An antibody Fv against a Nonomuraea carrier domain-containing protein

The starting design was a 225-residue antibody Fv, modelled against a carrier domain-containing protein from Nonomuraea, of which the sequence here may be a single domain. Nothing was made or assayed, and all structures and binding effects are computed predictions.

Target: MRPDAEVERVVSRVLSELLDGMDVDPTVPFFRLGATSLTLVRAHVRLTELLDPRLTVVDLFNHPTIRQLALHITERRAEGPPPAPAGNGDATARRAQARRLARLKAEESTR

Starting design: VH: DVQLQESGPGLVKPSQSLSLTCTVTGYSTTSLIALNWIRQFPGNELEWMGYILFFEITSYNPSLKSRISITRDTSKNQFFLQLNPVTTEDTATYYCARIDFYKEFIAYWGQGTLVTVSA VL: DIKMTQSPSLMSASPGEKVTMTCSASSSVSYIYWYQQKPRSSPKPWIYLTSKLASGVPARFSGSGSGTSYSLTISSMEAEDAATYYCQQLSGDHFTFGAGTKLEIK

In silico complex, binder last:
């Protein structure tokens, strides 16, 4: 499935702005474009305002290219509202997010 | 309202370690808070020292990288700066500070604590 | 590594005068942020995203610019505007401040 062109355009614009106007390749991982973890936090705030208020910062780490993130946002829009999270589900999701972020932090160190 | 307060010794001898605590009180919206340390020299120059994010992700000013450590104790809402070793050139007012991620400026500054490095 | 150069380092203005100070970046940046600092106080957020006023900032202040050249303008100087003004940018995770412009009332 291809991402919505408008969604990908918005994600690209946000990343380009945060990278000081860099021409951003939508297939390159964010950390290889020069983004830092702080860059992704800033992008998350902008994208929740522009596209999807339910987007989490961990979504950017789990979908670490413009194309992959745009596809994720596109697919969630097509599925409608997510089910309400259970309390135990929240703790499990946070642990999974923590493990993914530790892996991405290691990748940031080697870029 | 988020409040930040720096504490620690005001006088440190050269070659020793500078240790400061930032205590954060008030409402915190997420584990995504970036806590920064910024210092201001006697000539009023501002220098960003580093930050700590969620999951103890840190980034440091390269000029300080071999000497700086930023850590936290989430159970006490406390953040720590360690700079080791120090010289008289580290004499400054030290601030802990937080970004407003919607406006992207450093919106919340502590009152600052003067640290003098002198024999 | 982006260097921020503020000019002038020191200036004076009489009440009612228009004041303009500049901030130059060594390479293009998307946005600049400004802080006001008075003696014995921490810096205060003043202008964000180049041109937007922080809460409580008087309407006589404005910010403008793009690329490598930015400015802060006070349309009509008031005594309470005497302070040091810092510009700042954020590239990646590096916060870089200018050296400041000290504005005094004549």
């Amino acid at each position: 499935m291809r991402p919505d062109a408008e969604v990908e355009r918005v994600v690209s614009r946000v990343l380009s702005e945060l990278l000081d106007g860099m021409d951003v390749d939508p297939t390159v991982p964010f950390f290889r474009l020069g983004a830092t973890s702080l860059t992704l936090v800033r992008a998350h705030v902008r994208l929740t305002e522009l596209l999807d208020p339910r987007l989490t910062v961990v979504d950017l780490f789990n979908h670490p290219t413009i194309r992959q993130l745009a596809l994720h946002i596109t697919e969630r829009r097509a599925e409608g509202p997510p089910p309400a999270p259970a309390g135990n589900g929240d703790a499990t999701a946070r642990r999974a997010q923590a493990r993914r972020l530790a892996r991405l932090k290691a990748e940031e160190s080697t870029r | 309202d988020v409040q930040l307060q720096e504490s620690g010794p005001g006088l440190v001898k050269p070659s020793q370690s500078l240790s400061l605590t930032c205590t954060v009180t008030g409402y915190s919206t997420t584990s995504l808070i970036a806590l920064n340390w910024i210092r201001q020299f006697p000539g009023n120059e501002l220098e960003w020292m580093g930050y700590i994010l969620f999951f103890e992700i840190t980034s440091y000013n390269p000029s300080l990288k071999s000497r700086i450590s930023i850590t936290r104790d989430t159970s006490k809402n406390q953040f720590f700066l360690q700079l080791n070793p120090v010289t008289t050139e580290d004499t400054a007012t030290y601030y802990c500070a937080r970004i407003d991620f919607y406006k992207e400026f450093i919106a919340y500054w502590g009152q600052g604590t003067l640290v003098t490095v002198s024999a | 590594d982006i260097k921020m150069t503020q000019s002038p380092s020191l200036m004076s203005a009489s009440p009612g005068e228009k004041v303009t100070m500049t901030c130059s970046a060594s390479s293009s940046v998307s946005y600049i942020y400004w802080y006001q600092q008075k003696p014995r106080s921490s810096p205060k957020p003043w202008i964000y995203l180049t041109s937007k006023l922080a809460s409580g900032v008087p309407a006589r202040f404005s910010g403008s610019g793009s690329g490598t050249s930015y400015s802060l303008t006070i349309s009509s100087m008031e005594a309470e505007d005497a302070a040091t003004y810092y510009c700042q940018q954020l590239s990646g995770d590096h916060f870089t401040f200018g050296a400041g412009t000290k504005l005094e009332i004549k």

Numbering runs sequentially along each chain rather than following an antibody scheme. Binder residues carry HC or LC for heavy or light chain, and unprefixed residues are the target's.

The Fv sat over a helical stretch of the target. L38 was surrounded by HC Y51, HC L53, HC F101, LC L90, LC D93 and LC F95. In CDR-H3, HC F101 also covered V41, R42 and V45, HC Y102 lay against V45 and E49, and HC E104 formed salt bridges with R42 and R46. In CDR-H2, HC F54 met V41, V57 and L101, HC F55 met A98 and L101, and HC E56 and HC I57 reached K105. LC S30 hydrogen-bonded to E17 and the loop residue D20, and LC S91 also to D20. This design was the first baseline, the best so far, on which each trial was built and judged.

Trial 1, HC Y51D + HC E104K, ranked far lower, and no reliable pose emerged. Aspartate put a charge where tyrosine had rested on hydrophobic L38, while lysine brought a positive charge to the position paired with R42 and R46. Either could have unsettled the complex.

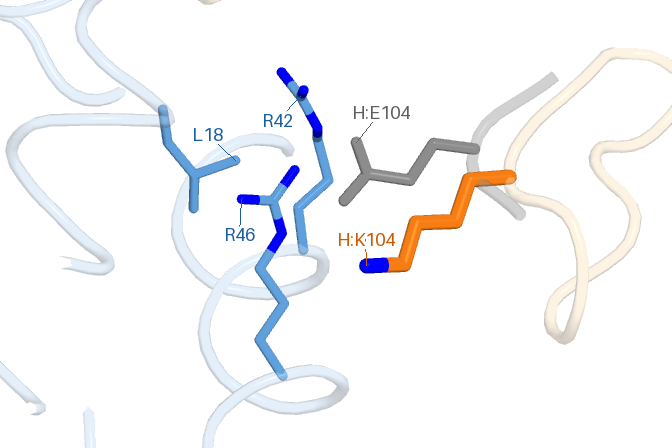
HC E104K laid onto the baseline pose near target L18, R42 and R46, with the old side chain gray, the new one orange and target residues blue. Throughout, dashed lines are the polar contacts of just the one model drawn; the text goes by what most predictions agree on, which may be fewer bonds.

In trial 2, HC L53F + HC I57Y + HC I99M came out behind in the prediction. HC L53 had fitted against S37 and L38, HC I57 against K105, and HC I99 had grazed L38. The variant could not be placed with confidence, so crowding by the new rings was only a guess.

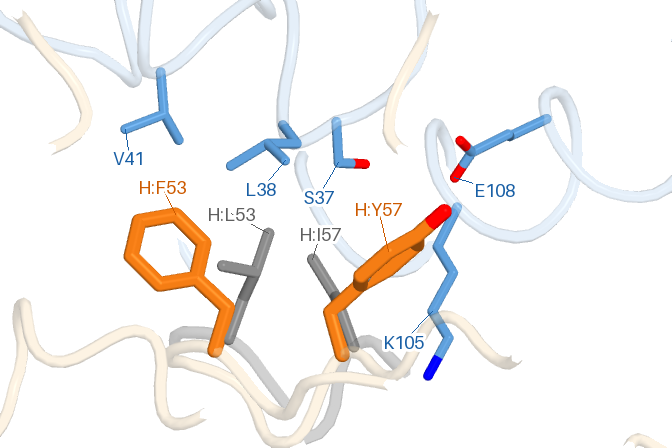
HC L53F and HC I57Y laid onto the baseline pose, with target S37, L38, V41 and K105.

HC E104Q + LC L90W, trial 3, was predicted to be severely damaging and left the pose uncertain. Glutamine has roughly glutamate's shape but lacks the charge for salt bridges to R42 and R46. Tryptophan may also have been too large for the leucine's place against L38 and R42.

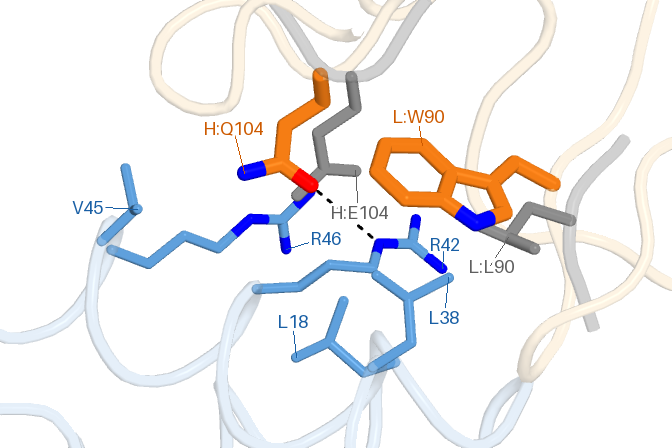
HC E104Q and LC L90W, with target L38, R42 and R46.

Trial 4, HC I99V + LC Y31F, was predicted to be tolerated, ranking about level, and was not kept. The shorter valine gave up a faint touch on L38. LC F31, lacking the hydroxyl, settled against E17, where tyrosine had only brushed E17 and R46. Elsewhere, HC L53 lost S37 and HC E56 lost its backbone hydrogen bond to K105, so gains and losses may have cancelled.

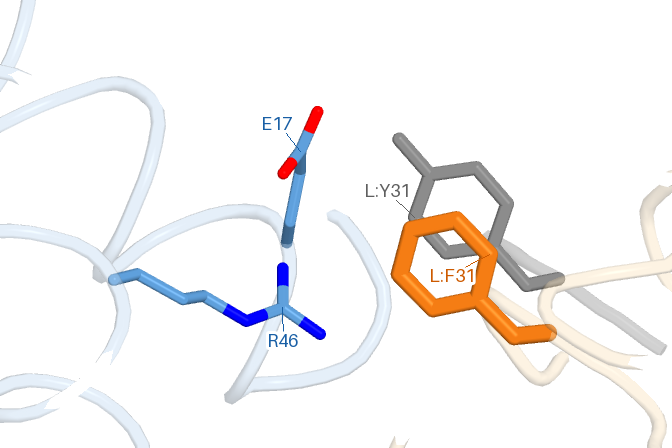
LC Y31F, with target E17 and R46.

For trial 5, HC A34L + HC F55A ranked lower, with no dependable pose. Alanine removed the ring that had covered A98 and L101. HC A34 had no lasting target contact, so any harm from leucine there may have come through the Fv's own packing.

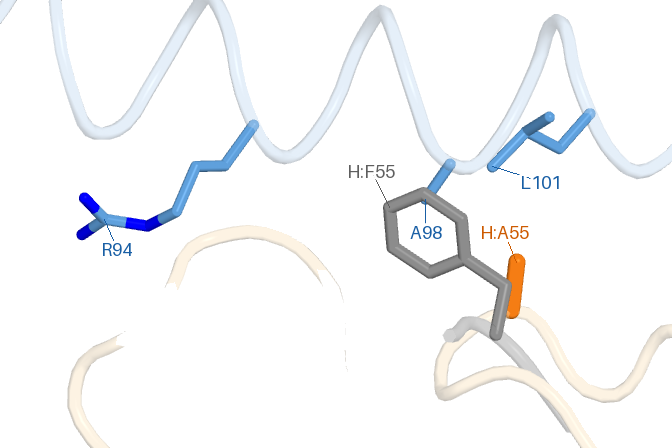
HC F55A, with target R94, A98 and L101.

Trial 6 combined HC F101L + HC I106L + LC Y31F and came out ahead in the prediction. HC L101 kept only V41 from the phenylalanine's broad footprint, and HC position 106 stayed clear of the target. LC F31 now lay against both E17 and R46, which may have helped, although the same change had been part of a level result in trial 4. The contacts did not fully explain the gain. All three changes entered the baseline.

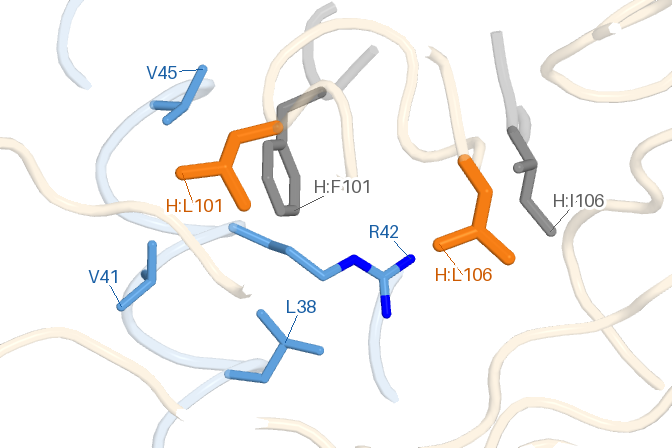
HC F101L and HC I106L, with target L38, V41, R42 and V45.

With HC E104Y + LC Y33D + LC D93S, trial 7 ranked much lower and had no trustworthy pose. Tyrosine could not replace the salt bridges to R42 and R46, and a new aspartate at LC 33, previously just within reach of R42, did not rescue the design. Serine removed a negative charge that had sat near E108, a plausible benefit that could not be judged here.

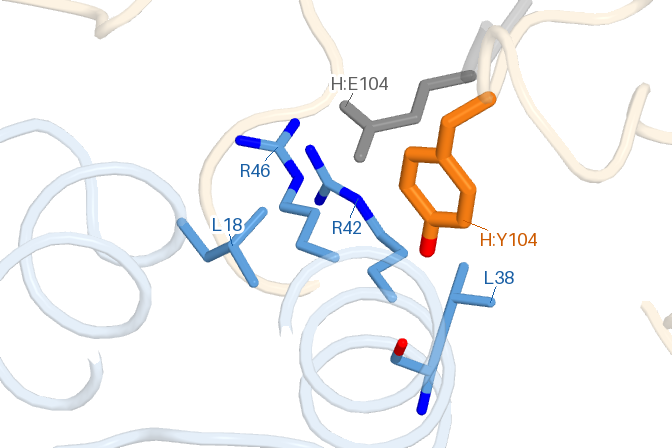
HC E104Y laid onto the baseline pose, with target L38, R42 and R46.

Trial 8, HC Y51L + LC V29I, was predicted to be advantageous. HC L51 only skimmed L38, where tyrosine had made firm contact, while the extra carbon of LC I29 turned a marginal approach to D20 into real packing. The closer fit at that target loop may have contributed, but neither change was tried alone. Both were carried forward.

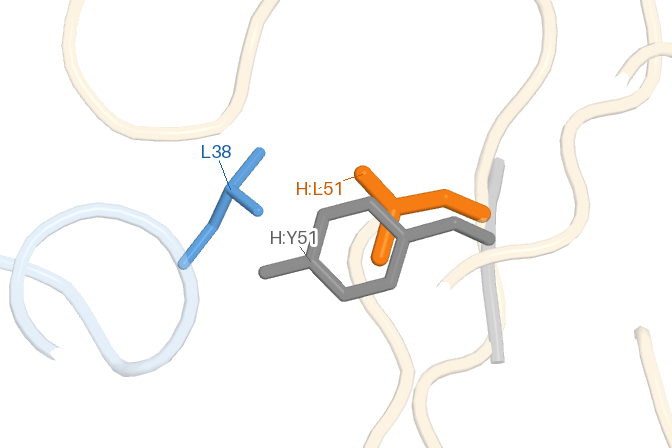
HC Y51L, with target L38.

In trial 9, HC F55L + HC E104K + LC S91D fell far behind in the prediction, without a credible pose. HC F55 had by then only a slight hold on L101. The charges offered the likelier explanation: lysine again faced R42 and R46, and aspartate replaced a serine hydrogen-bonded to D20, setting acid against acid.

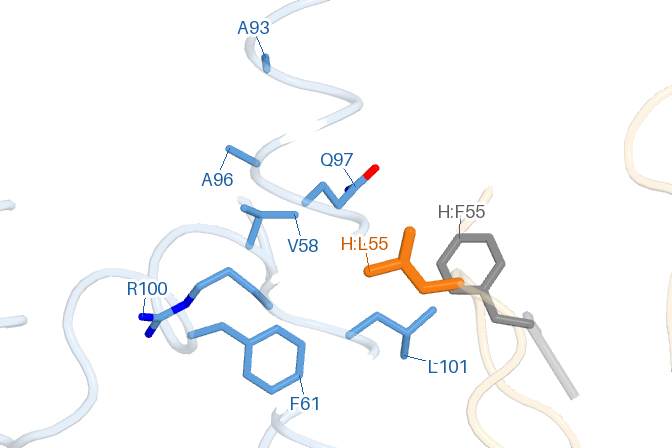
HC F55L, with target F61, Q97, R100 and L101.

Trial 10, HC Y102N + LC F31L + LC L90I, ranked lower. The small, polar asparagine lost E49 and hardly reached V45. LC I90, branched closer to the backbone than leucine, kept R42 but lost L38. LC L31 still met E17, and LC S30 drew closer to E17 and D20. Thinner coverage of the target helix probably outweighed that gain.

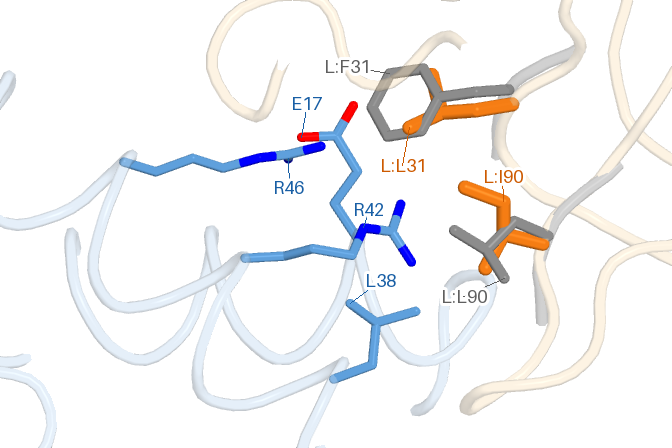
LC L90I and LC F31L, with target E17, L38, R42 and R46.

HC L101I + LC F31Y + LC G92K, trial 11, was predicted to be strongly damaging, and the pose was unresolved. The first two changes altered the contacts with V41 and E17. LC G92 had lain just off T36, L38, T39 and R42, where a long, positive lysine might have met both crowding and repulsion.

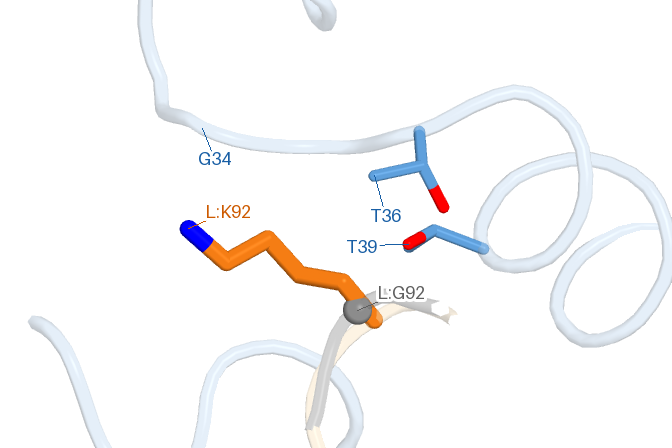
LC G92K laid onto the baseline pose, with target G34, T36 and T39.

Trial 12 paired HC L53N + LC D93S and ranked far lower, with no convincing placement. Asparagine put a polar amide where leucine had covered S37 and L38, and serine shortened the side chain lying on T36 and L38. Losing hydrophobic cover beside L38 was a plausible cause, though the changes were not separated.

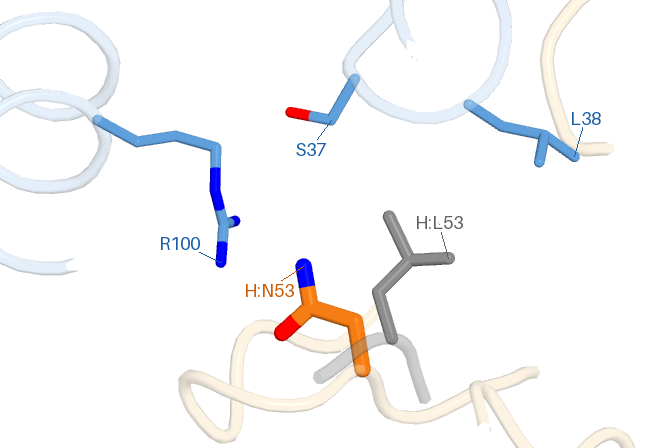
HC L53N laid onto the baseline pose, with target S37, L38 and R100.

In trial 13, HC F55Q + LC D93W came out far behind in the prediction and yielded no firm pose. Glutamine replaced a ring lightly touching L101. Tryptophan demanded much more room than aspartate against T36 and L38, which that site may not have offered.

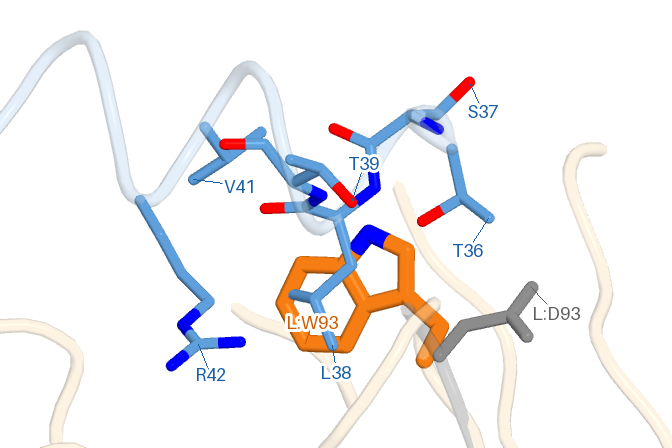
LC D93W laid onto the baseline pose, with target T36, S37, L38 and T39.

Trial 14, HC T29I + HC I99F + LC D93S, ranked higher. HC F99 reached L38, which the isoleucine had not steadily touched. LC S93 kept the packing against T36 and L38 and added a hydrogen bond to T36, while HC position 29 stayed away from the target. Both new contacts plausibly helped, and the result suggested that the serine's partners had been the problem in trials 7 and 12. All three changes joined the baseline.

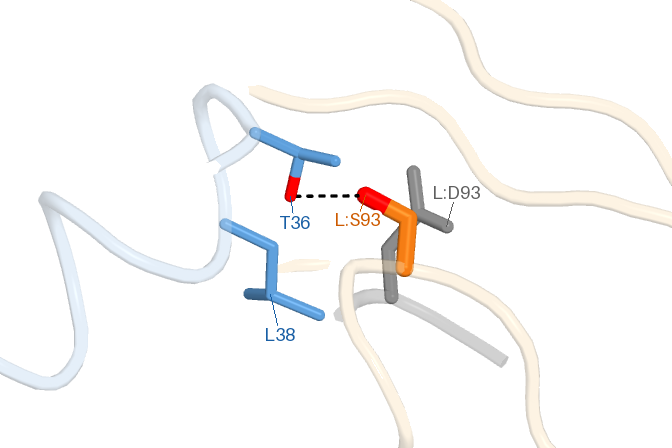
LC D93S, with target T36 and L38.

For trial 15, HC S31R + HC F55I + HC F99L was predicted to be damaging. The arginine found no partner, and HC I55 lost the contact with A98 that phenylalanine made in this baseline. HC L99 still met L38, but LC F95 no longer did, and HC E104 lost its packing against R42. A regained hydrogen bond from LC S91 to D20 did not appear to compensate.

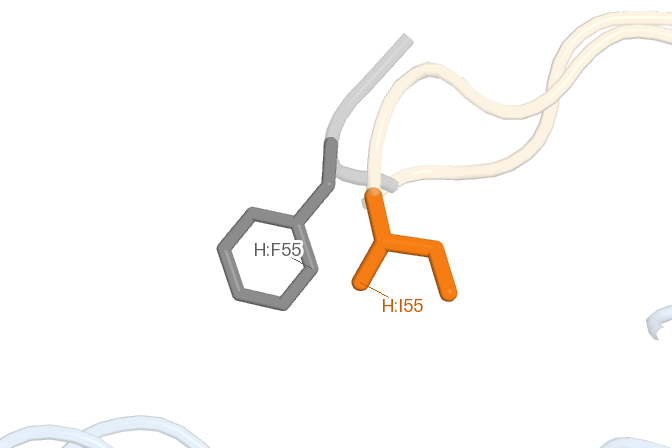
HC F55I, with the baseline laid onto the new pose and no target residue close enough to draw.

Trial 16, HC F99L + LC S28D + LC F31M, ranked much lower. HC L99 again held L38, and LC S91 bonded to D20. However, the flexible LC M31 lost E17, LC I29 came away from D20, and LC D28 placed a negative charge at the fringe of that same acidic residue. The loosened CDR-L1 seemed the likeliest cause.

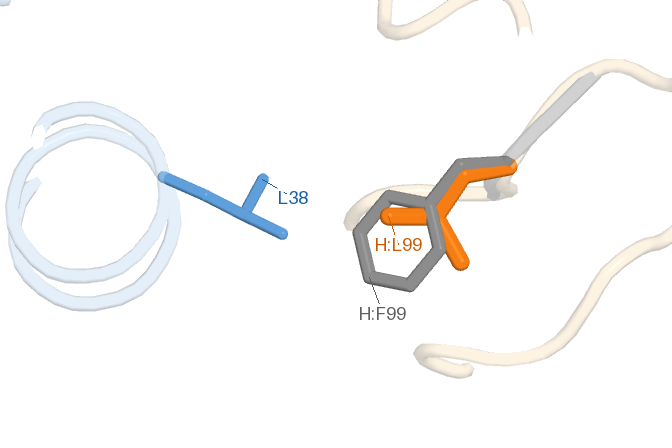
HC F99L, with the baseline laid onto the new pose and target L38 drawn.

In trial 17, HC L51Y + HC F54Y + HC F55I came out behind in the prediction, and the pose shifted. HC Y51 recovered L38, and the LC S91 bond to D20 returned. HC Y54 kept V41 but lost V57, perhaps because its hydroxyl suited that nonpolar spot poorly. HC I55 left A98 and only grazed V41 and L104, and HC E104 packed less closely against R42.

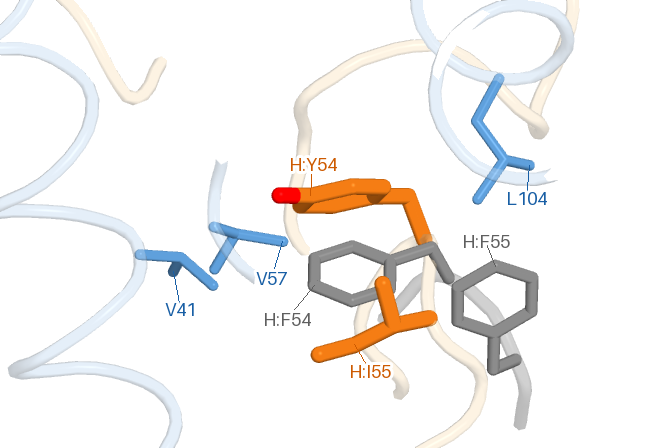
HC F54Y and HC F55I, with the baseline laid onto the new pose, near target V41, V57 and L104.

Trial 18, HC L32I + HC I57F + LC S30A, was predicted to be heavily damaging. HC F57 spread from K105 onto S37, L101 and L104, and LC S91 again bonded to D20, while HC I32 lost a faint touch on V41 and V57. LC A30 kept its backbone hydrogen bond to D20 but, without the hydroxyl, lost the bond to the E17 backbone along with the packing there. That loss may have mattered more than the added hydrophobic surface.

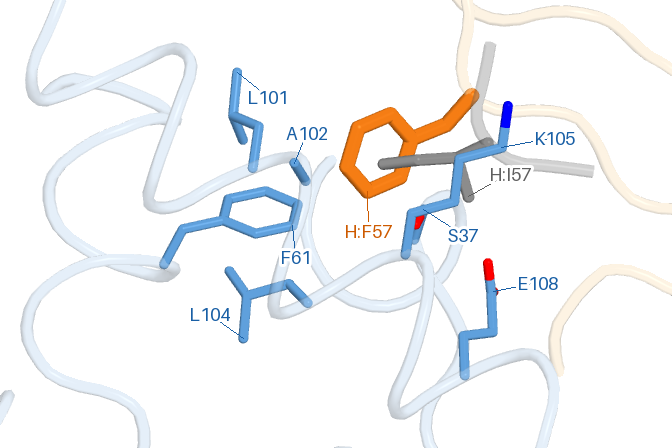
HC I57F, with target S37, L101, L104 and K105.

The best design was the one from trial 14, carrying HC T29I + HC Y51L + HC I99F + HC F101L + HC I106L + LC V29I + LC Y31F + LC D93S. It ranked far higher than the start, and its predicted interface was moderately confident.

Final design: VH: DVQLQESGPGLVKPSQSLSLTCTVTGYSITSLIALNWIRQFPGNELEWMGLILFFEITSYNPSLKSRISITRDTSKNQFFLQLNPVTTEDTATYYCARFDLYKEFLAYWGQGTLVTVSA VL: DIKMTQSPSLMSASPGEKVTMTCSASSSISFIYWYQQKPRSSPKPWIYLTSKLASGVPARFSGSGSGTSYSLTISSMEAEDAATYYCQQLSGSHFTFGAGTKLEIK

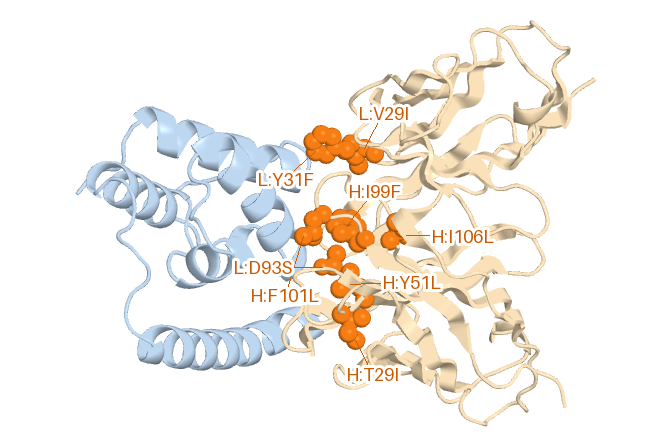
The final complex, with the target pale blue, the binder pale orange and side chains that differ from the start as orange spheres.

Since every trial combined changes, the preferences at single positions remained inferences. The predictions favored hydrophobic cover around target L38 and its neighbors, from HC F99, LC L90, LC F95 and HC L53, with aromatic rings at HC 54, 55 and 102 for V41, V57, A98 and V45, and HC I57 at K105. They favored glutamate at HC 104, facing R42 and R46, as every variant that replaced it ranked far lower. On the light chain they favored small hydroxyl side chains, LC S30 for the E17 backbone and LC S93 for T36, with LC I29 and LC F31 packed against D20 and E17. They disfavored new acids near D20, bulky side chains at LC 90, 92 and 93, polar replacements at HC 53 and 102, and trading established contacts for more hydrophobic surface elsewhere.